# A minibinder on a glycosyltransferase surface

The binder covers a patch of helices, strands and loops, mixing greasy side chains with charges and exposed backbone. The target is a family 2 glycosyltransferase from Bacillales, and the binder has 80 residues.

Target: MKFSFISPVYNSEQWIRTMLDSIPKEYADEIIVCDDGSSDGTLAILQEYQKGCPQLNILLNEKNMGASYSYNRCIEAATGDYVGIIDSDDMYLPTIRDVLAQVDGQYDFYYYNMLTKLGLPFVITEDNRYGWCGQFKIIRRSFIGDARFTVRSDMAGDCDFNRALLNRNPSRNYTGIFAYWYNYPRTNSEYDLYQRGLK

Starting binder: SKLKKAVKLALKLLEALIKGDDKEKMEKLSEKIEAIGYDNKNSYAYAVIDVIVEQMKFGLDMDKEELKELYDRAEKFLDQ

Co-folded model of the target and the binder:
Amino acid sequence: MKFSFISPVYNSEQWIRTMLDSIPKEYADEIIVCDDGSSDGTLAILQEYQKGCPQLNILLNEKNMGASYSYNRCIEAATGDYVGIIDSDDMYLPTIRDVLAQVDGQYDFYYYNMLTKLGLPFVITEDNRYGWCGQFKIIRRSFIGDARFTVRSDMAGDCDFNRALLNRNPSRNYTGIFAYWYNYPRTNSEYDLYQRGLK
Amino acid sequence: SKLKKAVKLALKLLEALIKGDDKEKMEKLSEKIEAIGYDNKNSYAYAVIDVIVEQMKFGLDMDKEELKELYDRAEKFLDQ
Repeated sequence: MKFSFISPVYNSEQWIRTMLDSIPKEYADEIIVCDDGSSDGTLAILQEYQKGCPQLNILLNEKNMGASYSYNRCIEAATGDYVGIIDSDDMYLPTIRDVLAQVDGQYDFYYYNMLTKLGLPFVITEDNRYGWCGQFKIIRRSFIGDARFTVRSDMAGDCDFNRALLNRNPSRNYTGIFAYWYNYPRTNSEYDLYQRGLK
Repeated sequence: SKLKKAVKLALKLLEALIKGDDKEKMEKLSEKIEAIGYDNKNSYAYAVIDVIVEQMKFGLDMDKEELKELYDRAEKFLDQ
């Protein structure tokens, strides 16, 4: 089973190394990062990382085109049997290895759970899977087909991609494993926590 | 149990992180935590413990109030 890990990246010098280190290299047949015209130290870090990580492939946008555009470039370049999507300011937990070990080709999706920066749990279920904007699953690449993120000025492009895939009625395994650290809220604002899920 | 041992060590690691204690002590605590292992039926609890270990290793941009919130969350696993 071959895995591609993909990440859109923009001005992520603070987090990019942690994110890359979190990808289990014994499972990663390729890592595809699309740098969206970063103006900070992000690209220099990526290029240095690549010297010790030959499976890292760096795509460059000439200017900022947006996260959806960068996701789509990564999808177009991916060659693995399955794809893992990780944002550049997030990280996998070591338990992602237990999720990846379950990927045997029986399902189109292998879902995992995530927790926020401060340890609040999000559990993916049959009832809430349409409401998740993040791609907290390992996806059979052939099932993606021609589905893409909508190129938009807001954050809804990932919801559009998730909905497009779900509308194709994928086979899915709910692993129950917490395997992803979602770096939110980054400002520890009480207001962000209130708006997102404490209502 | 394995979980309770891991939680107790993780709480000590968090106390050391909050105090700004000796890095060598914190590294030894994280090594002990990782050596305990885990099981998938307690995945949430072990995921919180993993975040505590990763904060020591990488500095996940948490201030002292955020580390205290993580401490309080982890401490509740001792009551399971």

Every structure and binding effect here comes from computation, not experiment. Each trial alters the template, the best design so far. Changed residues are always the binder's, and the partners they touch are the target's.

## Helix 3 and its flanking loops

Glu54 in helix 3 rests on target Met91, while loop residue Asp63 has no steady partner. Does Glu54→Pro + Asp63→Leu affect binding? It seems to: predicted binding weakens sharply, and the binder finds no reliable placement. Proline may disrupt the helix, though its effect is not isolated.

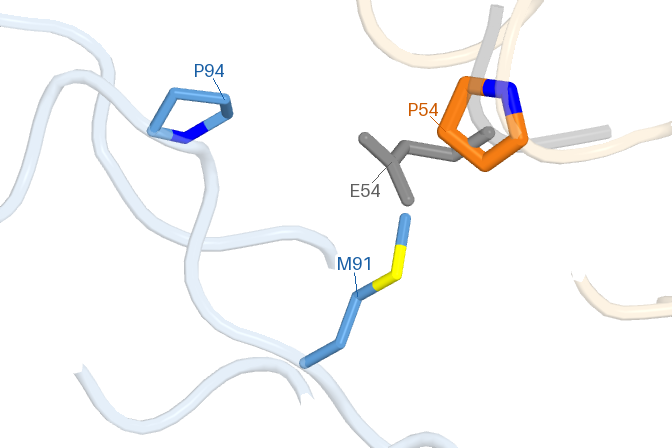
Glu54→Pro near target Met91 and Pro94, with the old side chain gray, the new one orange and target residues blue. Each close-up shows one of several predicted models, with close polar atoms joined by dashes; a bond that most other predictions lack is treated as absent in the text.

Loop residue Tyr38 lies against Thr95 and hydrogen-bonds to Asp98, and Asn40 touches Ile177. Assume we introduce Tyr38→Gln + Asn40→Pro. Is binding predicted to drop? No, it is predicted to rise, and this becomes the template. Gln38 only grazes Thr95, Pro40 has no steady partner, and binder Phe58 gains Met91. The contacts hardly explain the gain; perhaps proline stiffens the loop.

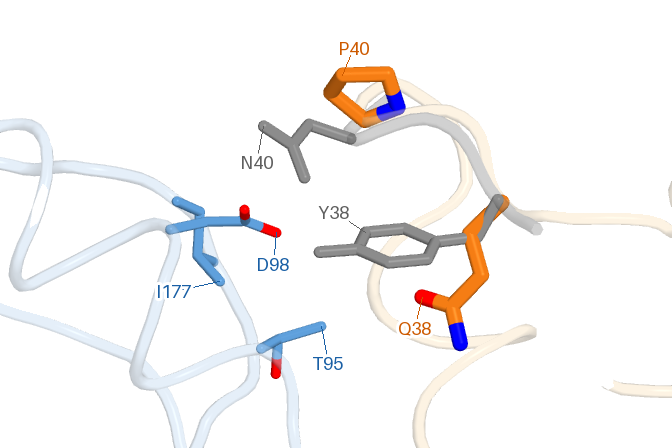
Tyr38→Gln + Asn40→Pro near target Thr95, Asp98 and Ile177.

Val51 in helix 3 nestles against Leu115 and Trp181, and loop residue Leu60 against Met91 and Trp181. With Val51→Met + Leu60→Ile, is binding tightened or loosened? Greatly loosened, the prediction says. Both keep their partners and Met51 also reaches Lys117, but binder Leu70 loses Leu118. The longer methionine may crowd the interface.

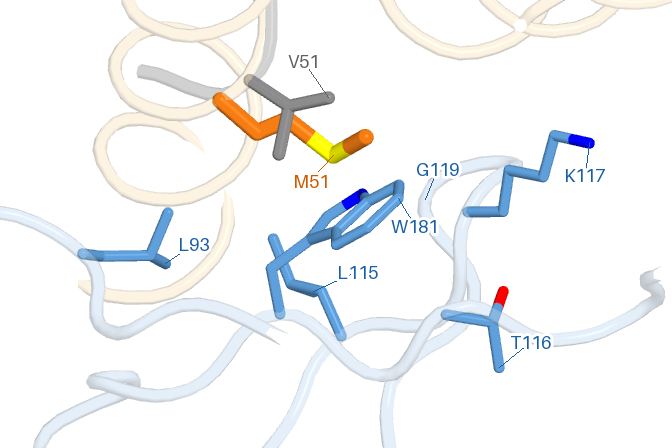
Val51→Met near target Leu115, Lys117 and Trp181.

Ser43 in helix 3 hydrogen-bonds to the backbone of Phe178. If you tried Ser43→Val + Val51→Met, again replacing the valine beside Leu115 and Trp181, what would you anticipate? A steep predicted decline, with no dependable binding arrangement. Valine has no hydroxyl for that bond, which could compound any crowding by methionine.

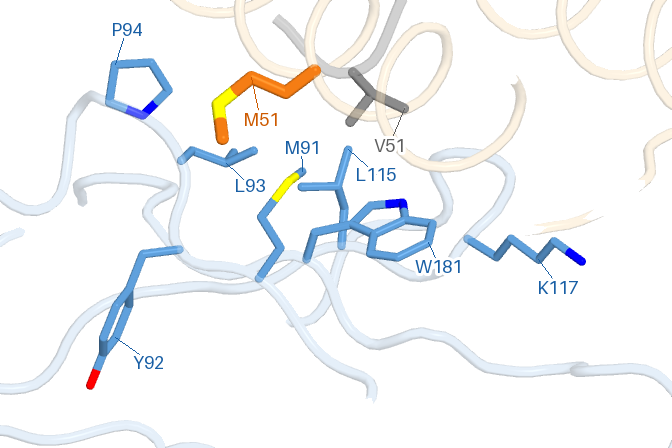
Val51→Met near target Leu115 and Trp181, with the variant laid onto the earlier design's pose.

One turn beyond Ser43 and its bond to Phe178, Ala47 touches Leu115 and Phe178. Tell me whether Ser43→Asp + Ala47→Ile affects binding. Apparently so: predicted binding falls a long way, and again the binder's position is uncertain. Aspartate normally cannot donate a hydrogen bond, and isoleucine may be too bulky here.

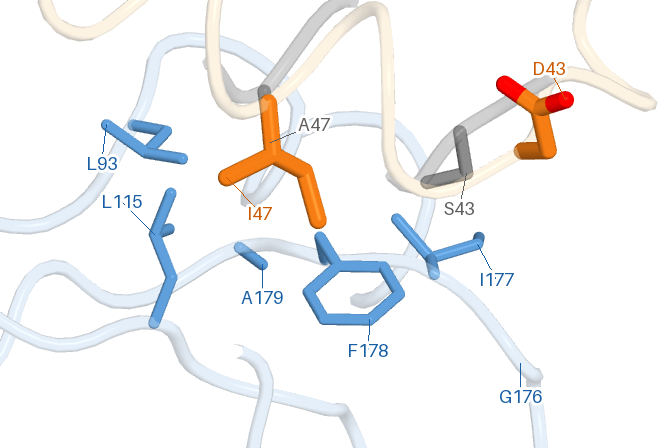
Ser43→Asp + Ala47→Ile near target Leu115 and Phe178, with the variant laid onto the earlier design's pose.

Asp50 in helix 3 leans on Pro94, next to Val51 on Leu115 and Trp181. Suppose we make Asp50→Gln + Val51→Met. Is binding predicted to drop? Yes, it is. Gln50 keeps Pro94 and Met51 adds Lys117 and Gly119, yet binder Leu70 again leaves Leu118. Methionine's extra reach may come at the expense of helix 4's fit.

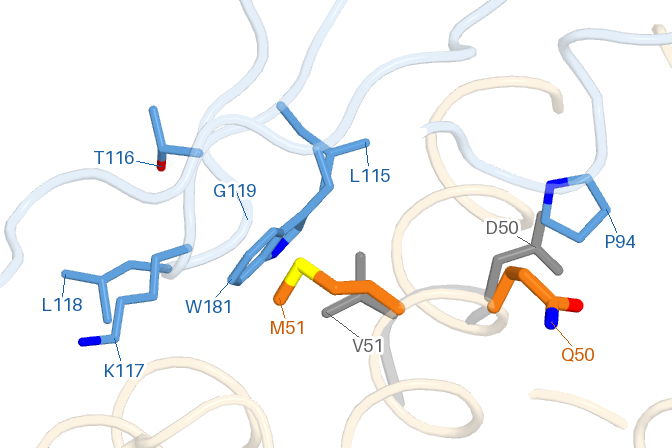
Asp50→Gln + Val51→Met near target Pro94, Leu115, Gly119 and Trp181.

## Helix 4 and the target's Leu118

Leu70 touches Leu118, while Arg73 hydrogen-bonds to that residue's backbone and lies across Gly119 and Leu120. Does Leu70→Ile + Arg73→Lys tighten or loosen binding? It loosens it greatly, by the look of the model. Ile70 retains Leu118, and Lys73 touches Leu118 and Gly119 but loses the bond and Leu120. Charge alone may not replace arginine's reach and broad hydrogen-bonding tip.

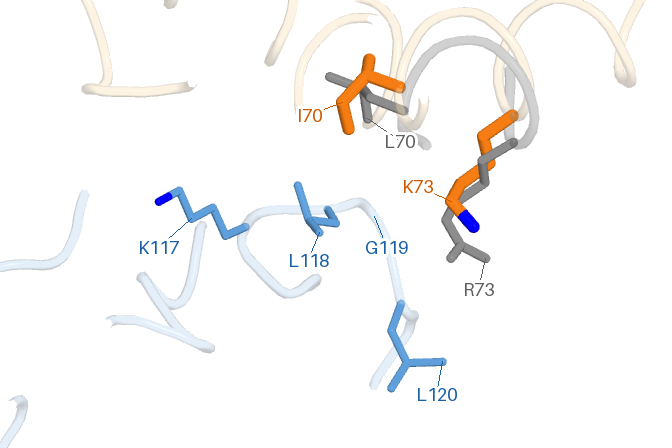
Leu70→Ile + Arg73→Lys near target Leu118, Gly119 and Leu120.

## Around the target's Met91 and Trp181

Ala47 sits against Leu115 and Phe178, and Phe58, further along helix 3, spans Thr18, Asp21 and Met91. What would you anticipate from Ala47→Ser + Phe58→Leu? A predicted decline. Ser47 keeps both partners and binder Met62 gains Trp181, but Leu58 holds only Thr18. Leucine may cover too little, and serine's hydroxyl may suit its greasy neighbours poorly.

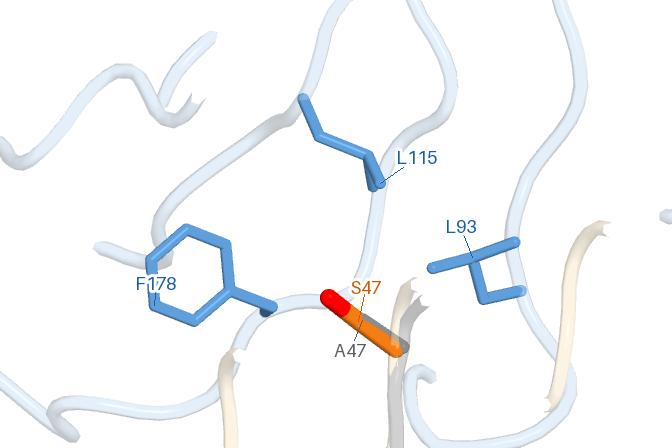
Ala47→Ser near target Leu93, Leu115 and Phe178.

Glu54 and Phe58 both touch Met91, the ring also meeting Thr18 and Asp21. Does Glu54→Leu + Phe58→Tyr affect binding? It seems to: predicted binding improves, giving a new template. Both positions keep their partners, while binder Met62 gains Leu118 and binder Leu60 loses Met91. Leucine plausibly suits methionine better than a charge does, and tyrosine's hydroxyl may suit the polar edge.

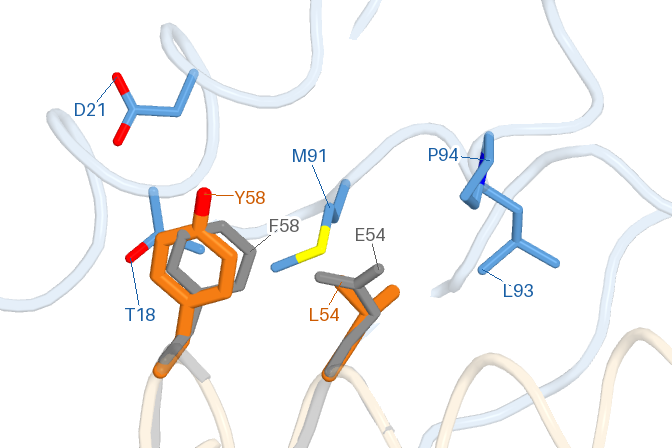
Glu54→Leu + Phe58→Tyr near target Thr18, Asp21 and Met91.

Leu29 in helix 2 has no steady partner, and Leu60 now touches only Trp181. Assume Leu29→Ile + Leu60→Ile. Is binding predicted to drop? No, it is predicted to stay level, and the template stands. Ile60 keeps Trp181, although some contacts fade, including binder Glu66's salt bridge to Lys117. Isoleucine seems tolerable here, which casts suspicion on Met51 in their earlier pairing.

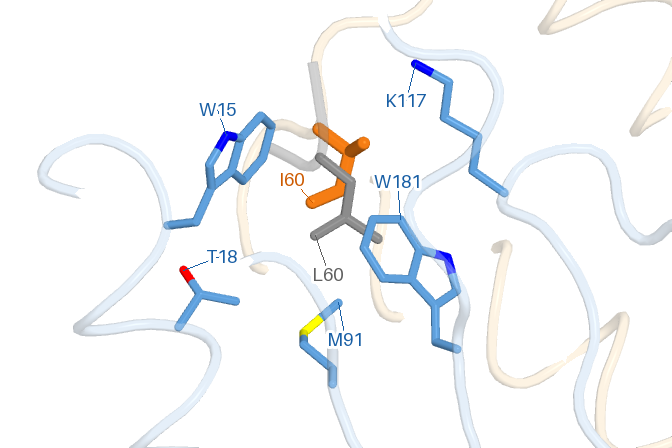
Leu60→Ile near target Met91 and Trp181.

## Along the target's Leu115 to Pro121

Tyr58 covers Thr18, Asp21 and Met91, and Arg73 grips the stretch from Leu118 to Leu120. With Tyr58→Phe + Arg73→Ala, is binding tightened or loosened? Loosened, as modelled. Phe58 keeps the same partners, but Ala73 scarcely reaches Leu118, and binder Met62 and Leu70 both lose it. Arginine's missing backbone bond is again a plausible cause.

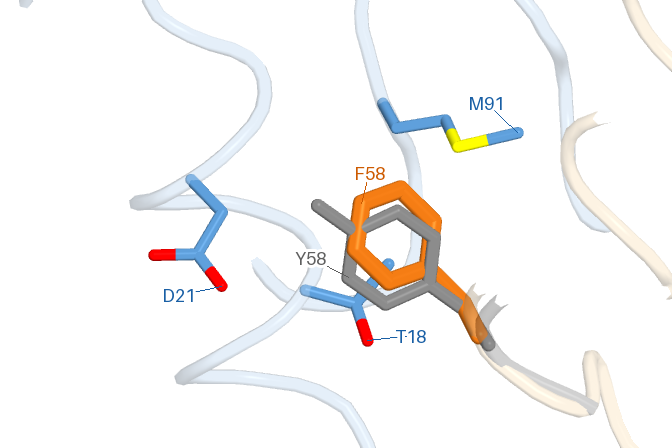
Tyr58→Phe near target Thr18, Asp21 and Met91.

Val7 in helix 1 has no steady partner, while Glu66 in helix 4 forms a salt bridge with Lys117 and touches Leu118. What would you expect of Val7→Lys + Glu66→Asp? A predicted decline. Asp66 keeps Leu118 but, probably being too short, loses the bridge. That bridge faded earlier without evident cost, so Lys7 may contribute, perhaps by disturbing the fold.

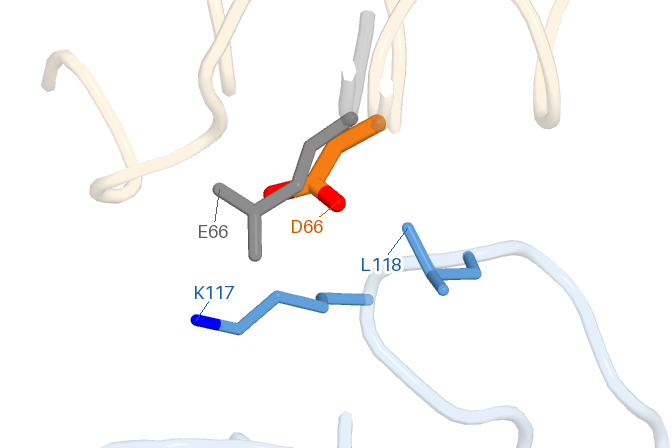
Glu66→Asp near target Lys117 and Leu118.

Tyr44 in helix 3 hydrogen-bonds to the backbone of Gly119 and touches Pro121 and Phe178; Glu69 in helix 4 meets Leu118. Tell me whether Tyr44→Phe + Glu69→Leu affects binding. It seems to: predicted binding weakens. Phe44 adds Leu115 but cannot make the bond, Leu69 only brushes Leu118, and binder Met62 and Leu70 lose it. The hydroxyl may help hold this stretch in place.

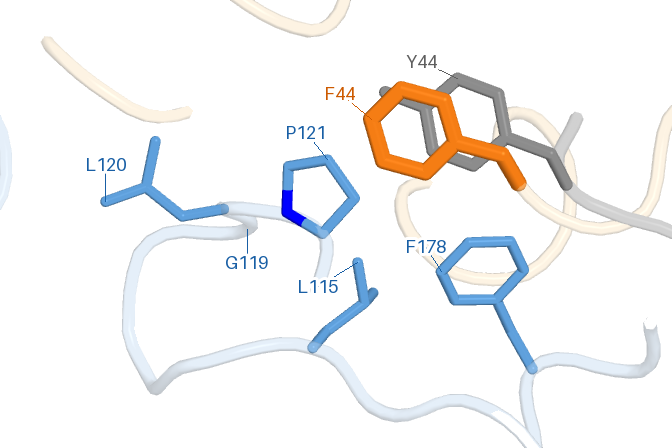
Tyr44→Phe near target Leu115, Gly119, Pro121 and Phe178.

Ala47 faces Leu115 and Phe178, while loop residue Asp61 touches Trp15 and bonds through its own backbone to Lys117. Assume Ala47→Glu + Asp61→Asn. Is binding predicted to drop? Yes, and steeply. Glu47 trades Leu115 for Leu93 and Thr95, Asn61 keeps only Trp15, and binder Ser43 loses its bond to Phe178. A large, charged side chain probably fits alanine's niche badly.

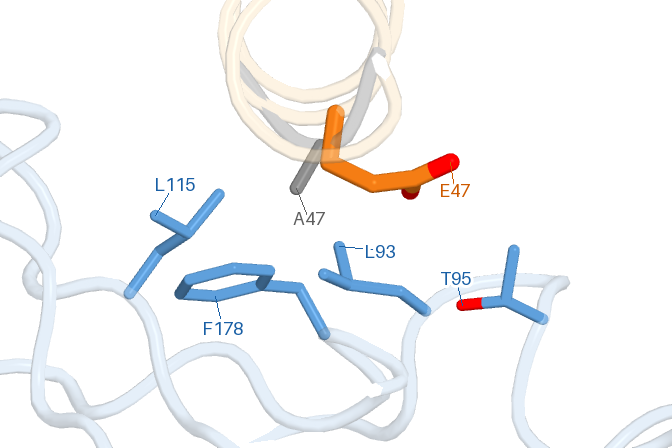
Ala47→Glu near target Leu93, Thr95, Leu115 and Phe178.

Asp50 rests on Pro94, and Glu66 pairs with Lys117 while touching Leu118. Does Asp50→Lys + Glu66→Asp tighten or loosen binding? The prediction is a severe loosening. Lys50 keeps Pro94, Asp66 again misses the salt bridge, and binder Tyr58 loses Asp21. Reversing the charge at position 50 may add to the cost, though the contacts do not show how.

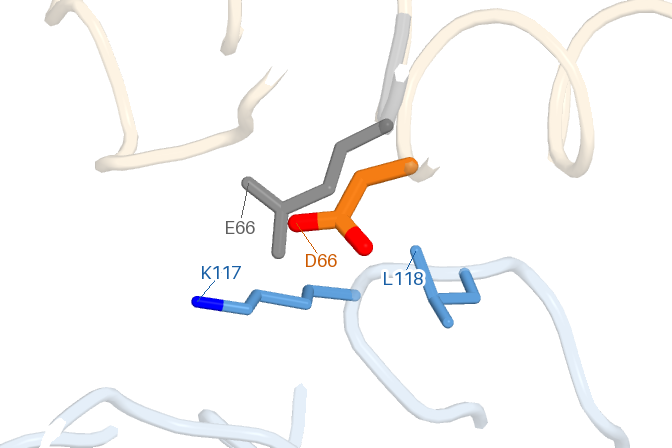
Glu66→Asp near target Lys117 and Leu118.

## What the surface asks for

The best design carries Tyr38→Gln + Asn40→Pro + Glu54→Leu + Phe58→Tyr. It is predicted to bind better than the start, through a confidently modelled interface.

Final binder: SKLKKAVKLALKLLEALIKGDDKEKMEKLSEKIEAIGQDPKNSYAYAVIDVIVLQMKYGLDMDKEELKELYDRAEKFLDQ

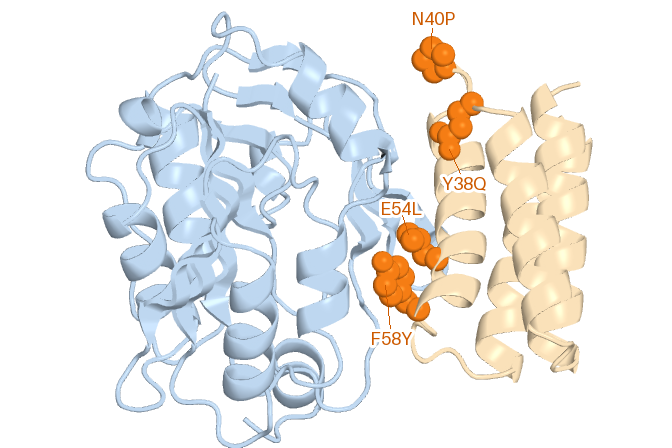
The final complex, with the target pale blue, the binder pale orange and side chains that differ from the start as orange spheres.

Since changes came in pairs, single-residue lessons remain inferences. The predictions favor binder side chains that hydrogen-bond to the target's backbone: Ser43 to Phe178, Tyr44 to Gly119 and Arg73 to Leu118. They favor small, nonpolar Ala47 and Val51 against target Leu115, with hydrophobic Leu54 and aromatic Tyr58 over target Met91.

On the binder, keep Asp50 by target Pro94, leucine or isoleucine at 60 on Trp181, and Glu66 within reach of Lys117. The original loop contacts at 38 and 40 appear dispensable. The predictions discourage proline within helix 3, extra bulk at 47 or 51, and giving up those backbone bonds.